Designing a nanobody against a bacterial UDP-N-acetylglucosamine kinase

The target is a bacterial UDP-N-acetylglucosamine kinase: MYVVGGPSGSGKSILFPPDRFGVDFFYVDWRAAELHGSPQGIPPEVRRKAGQECESFIESHILDRKSFATETTLRTKVALSQATRARANGFQTTLIYVSTDDPDVNVSRVTARGLAGGHCAPEPEIRAIYAASLRNLPAAVRVFDRVECFDTTPHGTRPSQVATFAAGELSRVACARPTWINELLRCCDQTTPL

The starting nanobody, numbered sequentially along its chain, is: EVQLVESGGGLVQPGGSLRLSCAASGFTIKVAYMAWFRQAPGKEREGVSGIVIFRGSTYYADSVKGRFTISSDNAKNTVYLQMNSLRPEDTAVYYCARKPLTGHPILSVEGVEYWGKGTLVTVSS

Backbone model:
Amino acid sequence: MYVVGGPSGSGKSILFPPDRFGVDFFYVDWRAAELHGSPQGIPPEVRRKAGQECESFIESHILDRKSFATETTLRTKVALSQATRARANGFQTTLIYVSTDDPDVNVSRVTARGLAGGHCAPEPEIRAIYAASLRNLPAAVRVFDRVECFDTTPHGTRPSQVATFAAGELSRVACARPTWINELLRCCDQTTPL
Amino acid sequence: EVQLVESGGGLVQPGGSLRLSCAASGFTIKVAYMAWFRQAPGKEREGVSGIVIFRGSTYYADSVKGRFTISSDNAKNTVYLQMNSLRPEDTAVYYCARKPLTGHPILSVEGVEYWGKGTLVTVSS
Repeated sequence: MYVVGGPSGSGKSILFPPDRFGVDFFYVDWRAAELHGSPQGIPPEVRRKAGQECESFIESHILDRKSFATETTLRTKVALSQATRARANGFQTTLIYVSTDDPDVNVSRVTARGLAGGHCAPEPEIRAIYAASLRNLPAAVRVFDRVECFDTTPHGTRPSQVATFAAGELSRVACARPTWINELLRCCDQTTPL
Repeated sequence: EVQLVESGGGLVQPGGSLRLSCAASGFTIKVAYMAWFRQAPGKEREGVSGIVIFRGSTYYADSVKGRFTISSDNAKNTVYLQMNSLRPEDTAVYYCARKPLTGHPILSVEGVEYWGKGTLVTVSS
């Protein structure tokens, strides 16, 4: 099971396209846009229907023991519940988490995408998703067998892998790392106070 | 009714270029996964390139990376395949296809909803 996670506008599907894993995939936002006929103005009931189809996809792949990939903002813990079920059924679970160190970068990228006719959202929503995603990341580190963290803040440079967690433990961290990685490390260390 | 009409195939010398077009009707390509497949004589149909326009995402088989470019024109509801540095092994019938945005791997023939009739590309000396 692969999950590509992170706030909207972090470059998830550009950096980790579905064909990278060679497995079946379900991206809820792609399906919702397909059902609606537009990536913009998607009604909540269409998003809920796409989410229900995603749960059916995951359940069938777990039952058939077929590897799969999904995408999430991680603004909720739904992907954590999905990973927990997959692990209980013998899957190895990997979260590839992609973020920026500045929500203004995410706002700029989502806004530019919307002006080009793609998926868009109001600035307050983009900022709320950014914050919620990073708030849920420490819990994801405990749930997934492997978490690989990437930073896409610099425009015009290659994305860098800035941290790796295995079985909830830090296994690699970059010397030069973004603020959101330092915050993640502090949150993970706070589970072992005095 | 969904229709996919390919054009731009023909005979070309090695190292040459062709541009294939796929005119779509009955749906908007903006929210679809559009792909090019090819079938050489005596071989299985294989994925060449794909595009998810509203995401700005493009995909290529390793055999064509750096030589082929997929693009689109939403106003014409048309997908293009620019084929450069053509080789004899690129000789095939090229098919335009629409797939669901989710399910099977991007360049897999599995889950194709609609096929065009194909356009022949012949690369020979």

All structures and binding outcomes described here are computed predictions, not measurements.

What does P100R do in the nanobody's CDR3? It is predicted to diminish binding sharply. Pro100 only grazes the target's Glu34, and with arginine there the complex has no reliable model. Although arginine could in principle pair with that glutamate, the proline may matter more for holding the loop in shape.

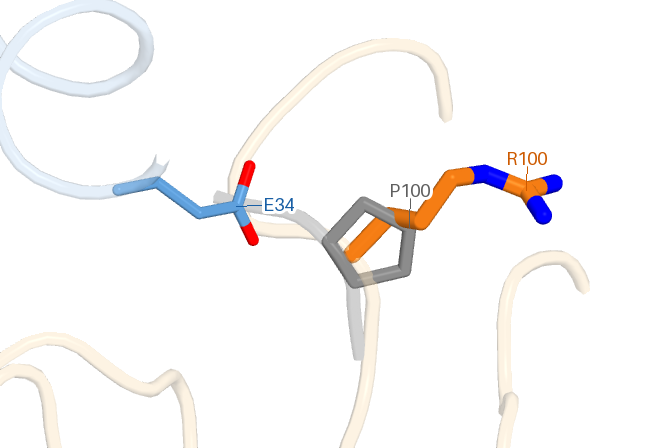
P100R is shown near Glu34, with the old side chain in gray, the new one in orange and the target in blue. Here and below, any dashes link polar atoms that lie close in one sampled model; the text follows the consensus of the predictions, so the two can differ.

How does V31L fare in CDR1? The modelled interaction gets weaker. Val31 rests against the target's Gly37 and Ser38, whereas the leucine variant cannot be placed with confidence. A longer side chain may be hard to fit so close to this target loop.

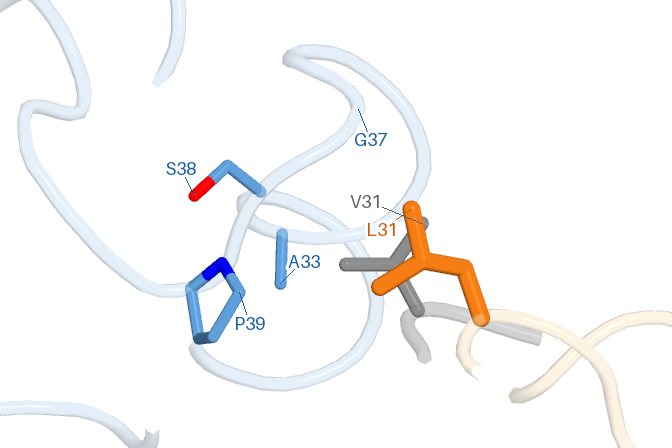
V31L is shown with the target's Ala33, Gly37, Ser38 and Pro39.

What happens with L101K in CDR3? Predicted affinity decreases steeply. Leu101 lies against the target's Trp30 and Glu34, and its backbone hydrogen-bonds to Glu34. Lysine yields no dependable binding arrangement, which suggests that nonpolar cover for the tryptophan is worth more here than a charge opposite the glutamate.

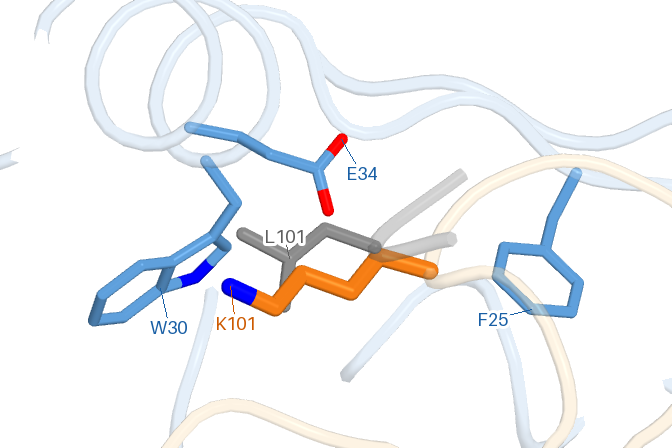
L101K is shown with the target's Phe25, Trp30 and Glu34.

What about T102E, one position along? It is expected to hurt badly. Thr102 nestles against the target's Phe25, Phe26 and Arg31, and the glutamate version has no convincing docked structure. A long, charged side chain probably sits poorly among the aromatic rings, even with an arginine nearby.

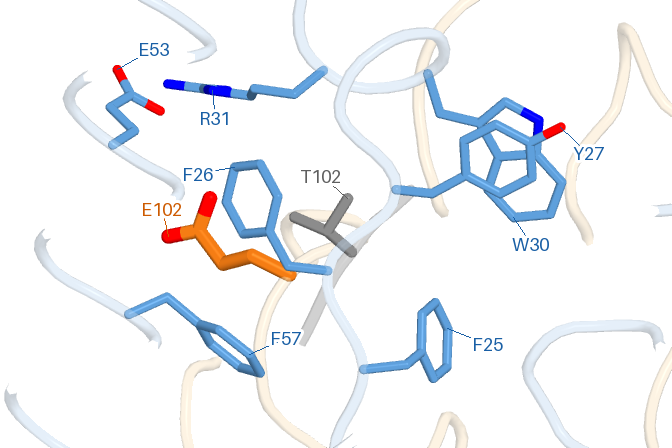
T102E is shown with target residues including Phe25, Phe26, Trp30 and Arg31.

And T102S at the same site? Predicted affinity stays about level, so threonine remains. Serine keeps the contact with the target's Phe26 but gives up those with Phe25 and Arg31. The site appears to accept a small, uncharged residue without needing threonine's methyl group.

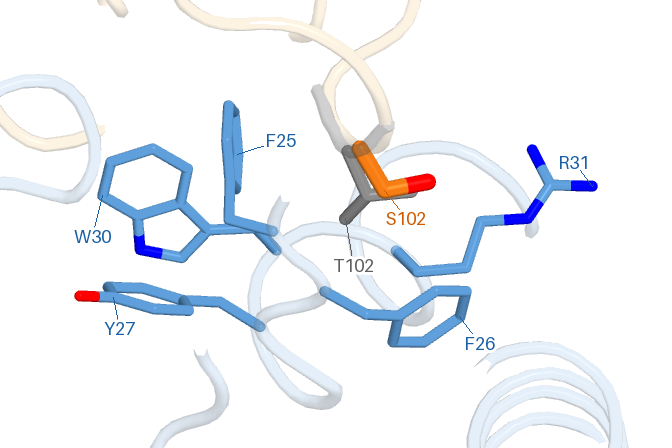
T102S is shown with the target's Phe25, Phe26, Tyr27, Trp30 and Arg31.

What comes of Y59F in CDR2? The modelled interaction is essentially unchanged, and tyrosine stays. Both rings lie on the target's Pro17, Pro18 and Asp19, so the hydroxyl seems dispensable. Elsewhere, the binder's Thr102 picks up contact with the target's Trp30, while its Glu110 comes near the similarly charged Asp24.

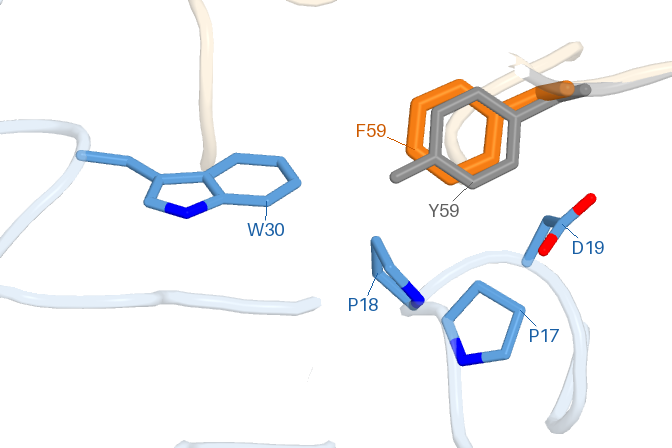
Y59F is shown with the target's Pro17, Pro18, Asp19 and Trp30.

How does the design respond to V52A, also in CDR2? The modelled interface deteriorates severely. Val52 presses against the target's Trp30, and with alanine no trustworthy complex emerges. Removing two methyl groups likely leaves a gap beside the tryptophan's large, nonpolar ring system.

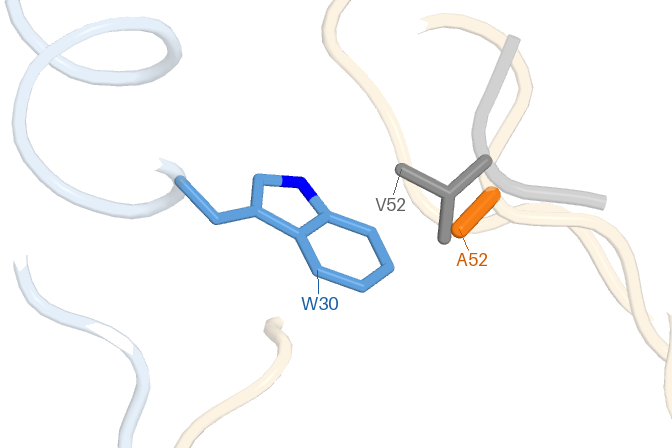
V52A is shown with the target's Trp30.

What does A32K do in CDR1? It is predicted to boost binding, and this variant becomes the parent, the design on which further mutations are made. Ala32 has no lasting contact with the target, but lysine reaches Glu34 and forms a salt bridge. The neighbouring binder residue Val31 also gains contact with the target's Ala33 and Glu34. Either the charge pairing or a resettling of the loop could contribute.

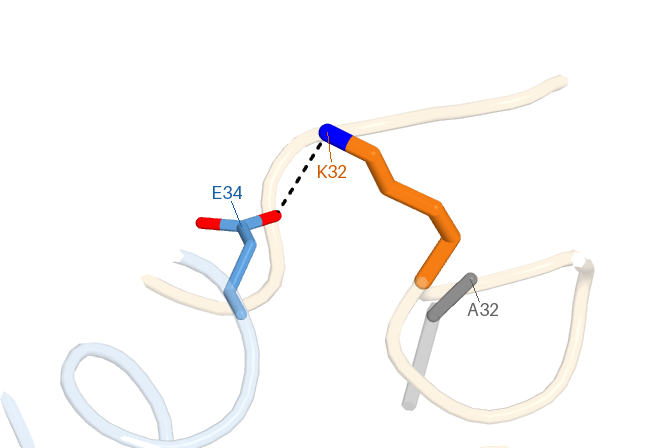
A32K is shown with the target's Glu34.

What follows from R55E in CDR2? Predicted affinity increases, and the mutation joins A32K in the parent. Arg55 touches the target's Trp30 but also lies against its Arg113, bringing positive charges together. Glutamate keeps the Trp30 contact and forms no salt bridge, so relief of repulsion is the likely benefit. The gain comes even though the binder's Glu110 moves near the target's Asp24.

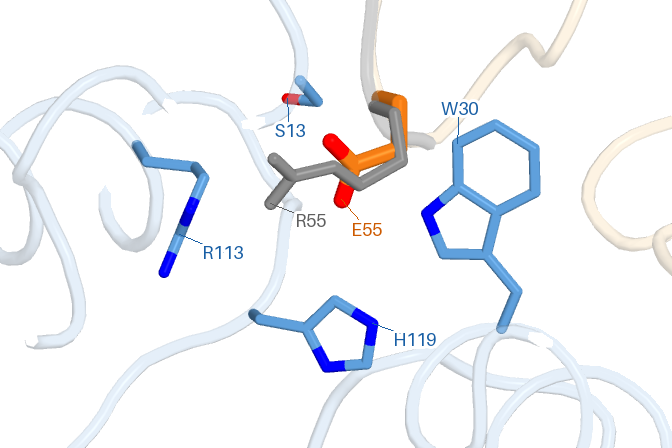
R55E is shown with the target's Ser13, Trp30, Arg113 and His119.

How does F54R fare next door? The modelled interaction gets much weaker. Phe54 fits among the target's Trp30, Ala33, Pro39 and His119, while the arginine variant finds no secure placement. This largely nonpolar patch seems to suit a flat, hydrophobic ring far better than a flexible, charged chain.

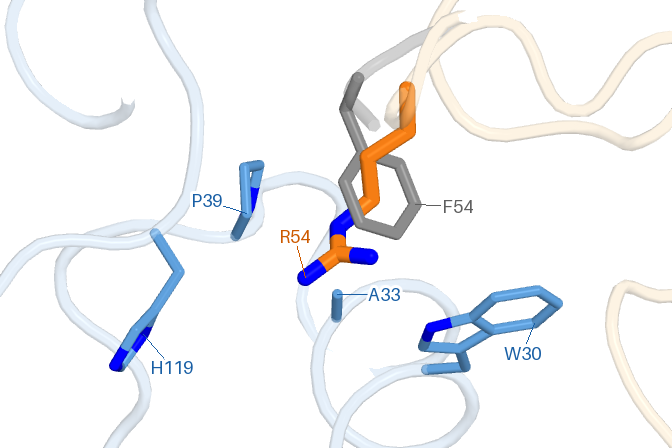
F54R is shown with the target's Trp30, Ala33, Pro39 and His119.

What is the effect of P105L in CDR3? Predicted binding hardly moves, and the parent keeps proline. Pro105 lies along the target's Gly22, Val23 and Asp24. Leucine still touches Gly22 and Val23, and its backbone, which has the amide hydrogen that proline lacks, hydrogen-bonds to Asp24. However, the binder's Ile106 loses contact with the target's Pro18, possibly cancelling any gain.

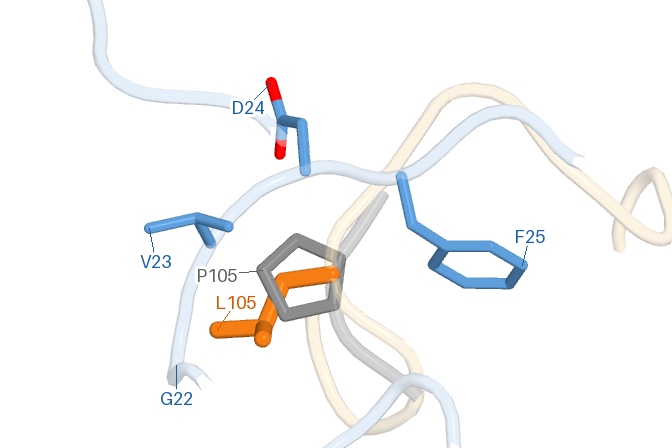
P105L is shown with the target's Gly22, Val23, Asp24 and Phe25.

What happens with G103T in the same loop? It is expected to hurt. Gly103 forms a backbone-to-backbone hydrogen bond with the target's Phe25, and threonine preserves it, so the contacts do not explain the loss. Perhaps this close approach needs glycine's small size or its freedom to bend.

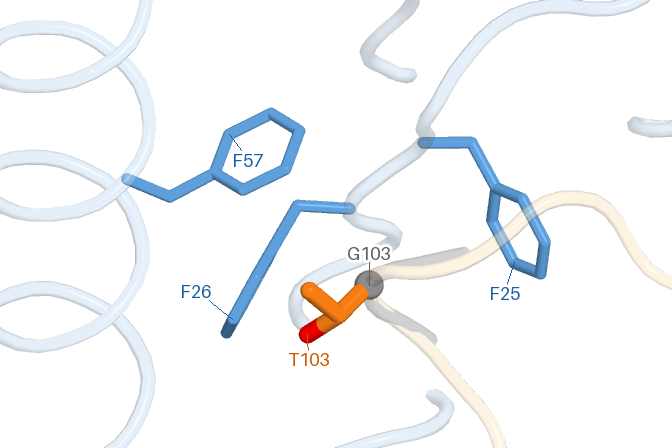
G103T is shown with the target's Phe25, Phe26 and Phe57.

What does P105R bring? The modelled interface improves, and the parent becomes A32K+R55E+P105R. Like leucine, arginine touches the target's Gly22 and Val23 and hydrogen-bonds to Asp24 through its backbone, so that bond alone cannot account for the gain over proline. Here the binder's Ile106 keeps its contact with the target's Pro18. A positive charge may also suit the acidic surroundings, although no salt bridge appears.

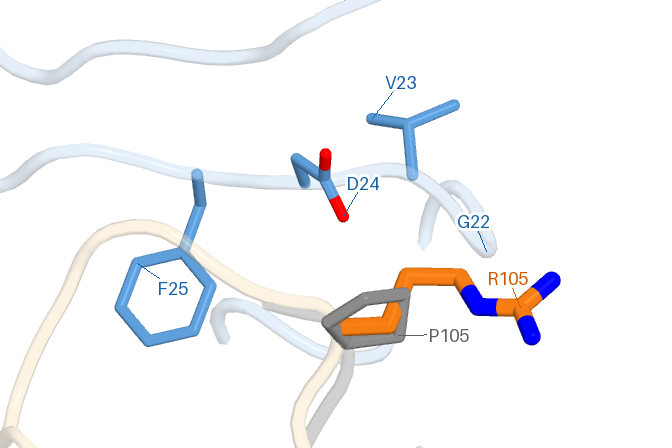
P105R is shown with the target's Gly22, Val23, Asp24 and Phe25.

What does K32S do back in CDR1? Predicted affinity holds roughly steady, and lysine is retained. Serine loses the salt bridge to the target's Glu34 and makes no persistent contact of its own. The bridge therefore looks dispensable in this parent, and it may not be the reason lysine outdid alanine earlier.

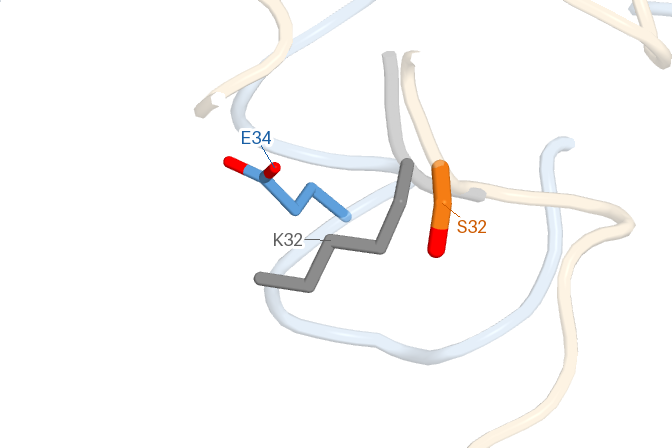
K32S is shown with the target's Glu34.

How does T102V turn out in CDR3? The modelled interaction is about as strong as before, so threonine stays. In this parent, Thr102 touches the target's Phe25, Phe26, Tyr27 and Trp30, whereas valine touches Phe26, Tyr27 and Arg31. Taken with the serine and glutamate results, this suggests that being compact and uncharged matters more than having a hydroxyl.

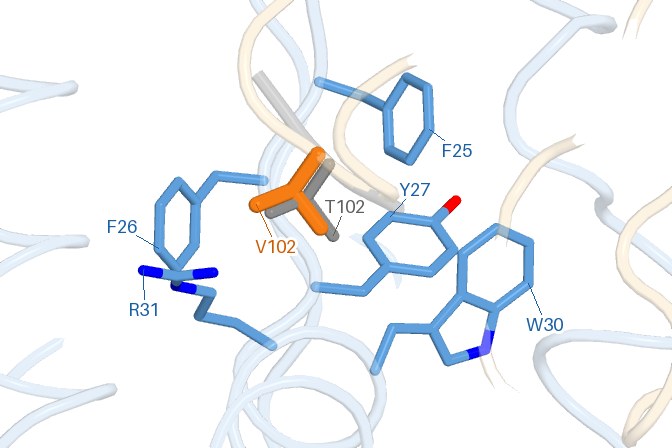
T102V is shown with the target's Phe25, Phe26, Tyr27, Trp30 and Arg31.

What comes of R105G? Predicted affinity decreases. Glycine retains the backbone hydrogen bond to the target's Asp24 but no longer rests on Gly22 and Val23. Proline, leucine and arginine all cover those residues, so the side chain appears to contribute. Glycine also removes the positive charge and may loosen the loop.

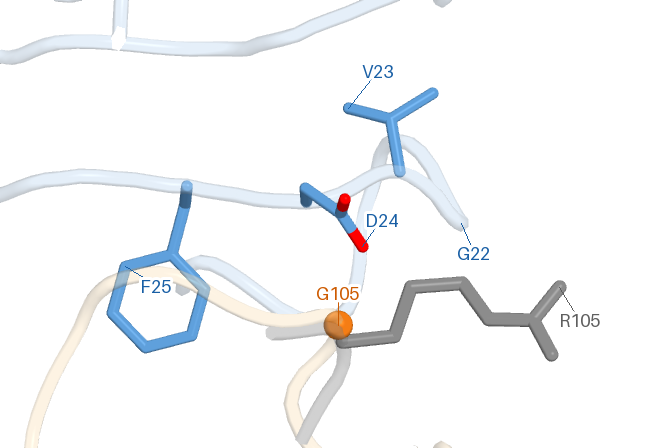
R105G is shown with the target's Gly22, Val23, Asp24 and Phe25.

And G103N, two positions back? It is predicted to diminish binding greatly. Asparagine keeps the backbone bond to the target's Phe25 and adds contact with Phe26. Beside it, the binder's Thr102 gains a hydrogen bond to the Phe25 backbone but leaves the target's Tyr27 and Trp30. Since threonine at 103 is also unfavorable, a side chain here probably strains or displaces the loop, whatever new contacts it brings.

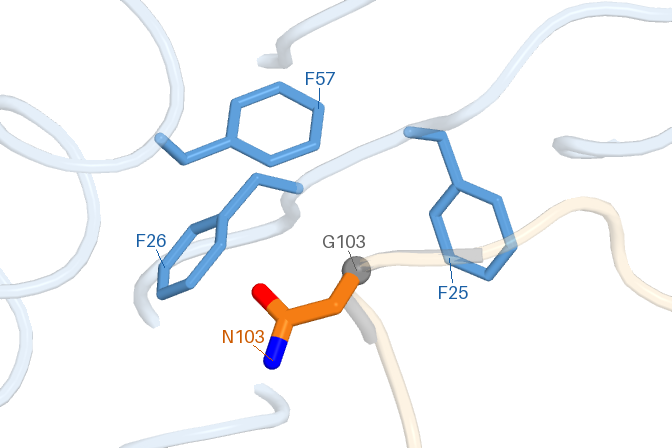
G103N is shown with the target's Phe25, Phe26 and Phe57.

What does Y59R do in CDR2? The modelled interface deteriorates. In this parent, Tyr59 lies on the target's Pro18 and Asp19. Arginine touches Pro17 and forms a salt bridge with Asp19, but leaves Pro18. Given that phenylalanine is tolerated, an aromatic ring against the proline seems more valuable than this charge pair.

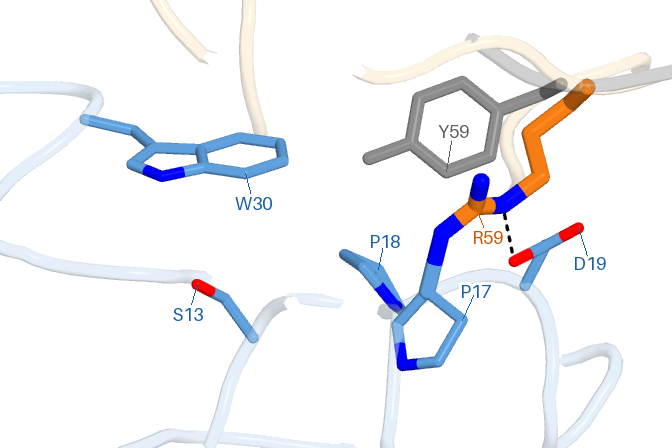
Y59R is shown with target residues including Pro17, Pro18 and Asp19.

The best design overall is A32K+R55E+P105R. Its interface is modelled with confidence, and its predicted binding is far stronger than that of the starting nanobody.

Its sequence is: EVQLVESGGGLVQPGGSLRLSCAASGFTIKVKYMAWFRQAPGKEREGVSGIVIFEGSTYYADSVKGRFTISSDNAKNTVYLQMNSLRPEDTAVYYCARKPLTGHRILSVEGVEYWGKGTLVTVSS

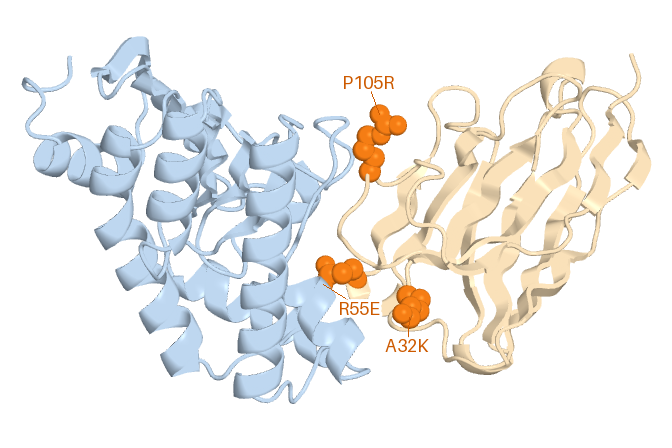
The whole final complex is shown with the target in pale blue, the binder in pale orange and the side chains changed by A32K+R55E+P105R as orange spheres.

What does this target want from a binder? The predictions favor nonpolar cover around the target's Trp30, supplied by the binder's Val52, Phe54 and Leu101. In CDR3 they favor a small, uncharged residue at 102 and glycine at 103, whose backbone pairs with the target's Phe25. Proline is preferred to arginine at binder position 100, and valine to leucine at 31. An aromatic ring at 59 suits the target's Pro18 and Asp19, which the binder's Ile106 also touches, though that residue is untested.

Around this core, the predictions favor glutamate over arginine at binder position 55, near the target's Arg113, and arginine at 105, along the target's Gly22 to Asp24. Lysine at 32 can pair with the target's Glu34, although serine does about as well. The changes to avoid are those predicted to weaken binding: putting charge at binder positions 54, 101 or 102, shrinking Val52, adding a side chain at 103, removing the one at 105, or trading the ring at 59 for a salt bridge.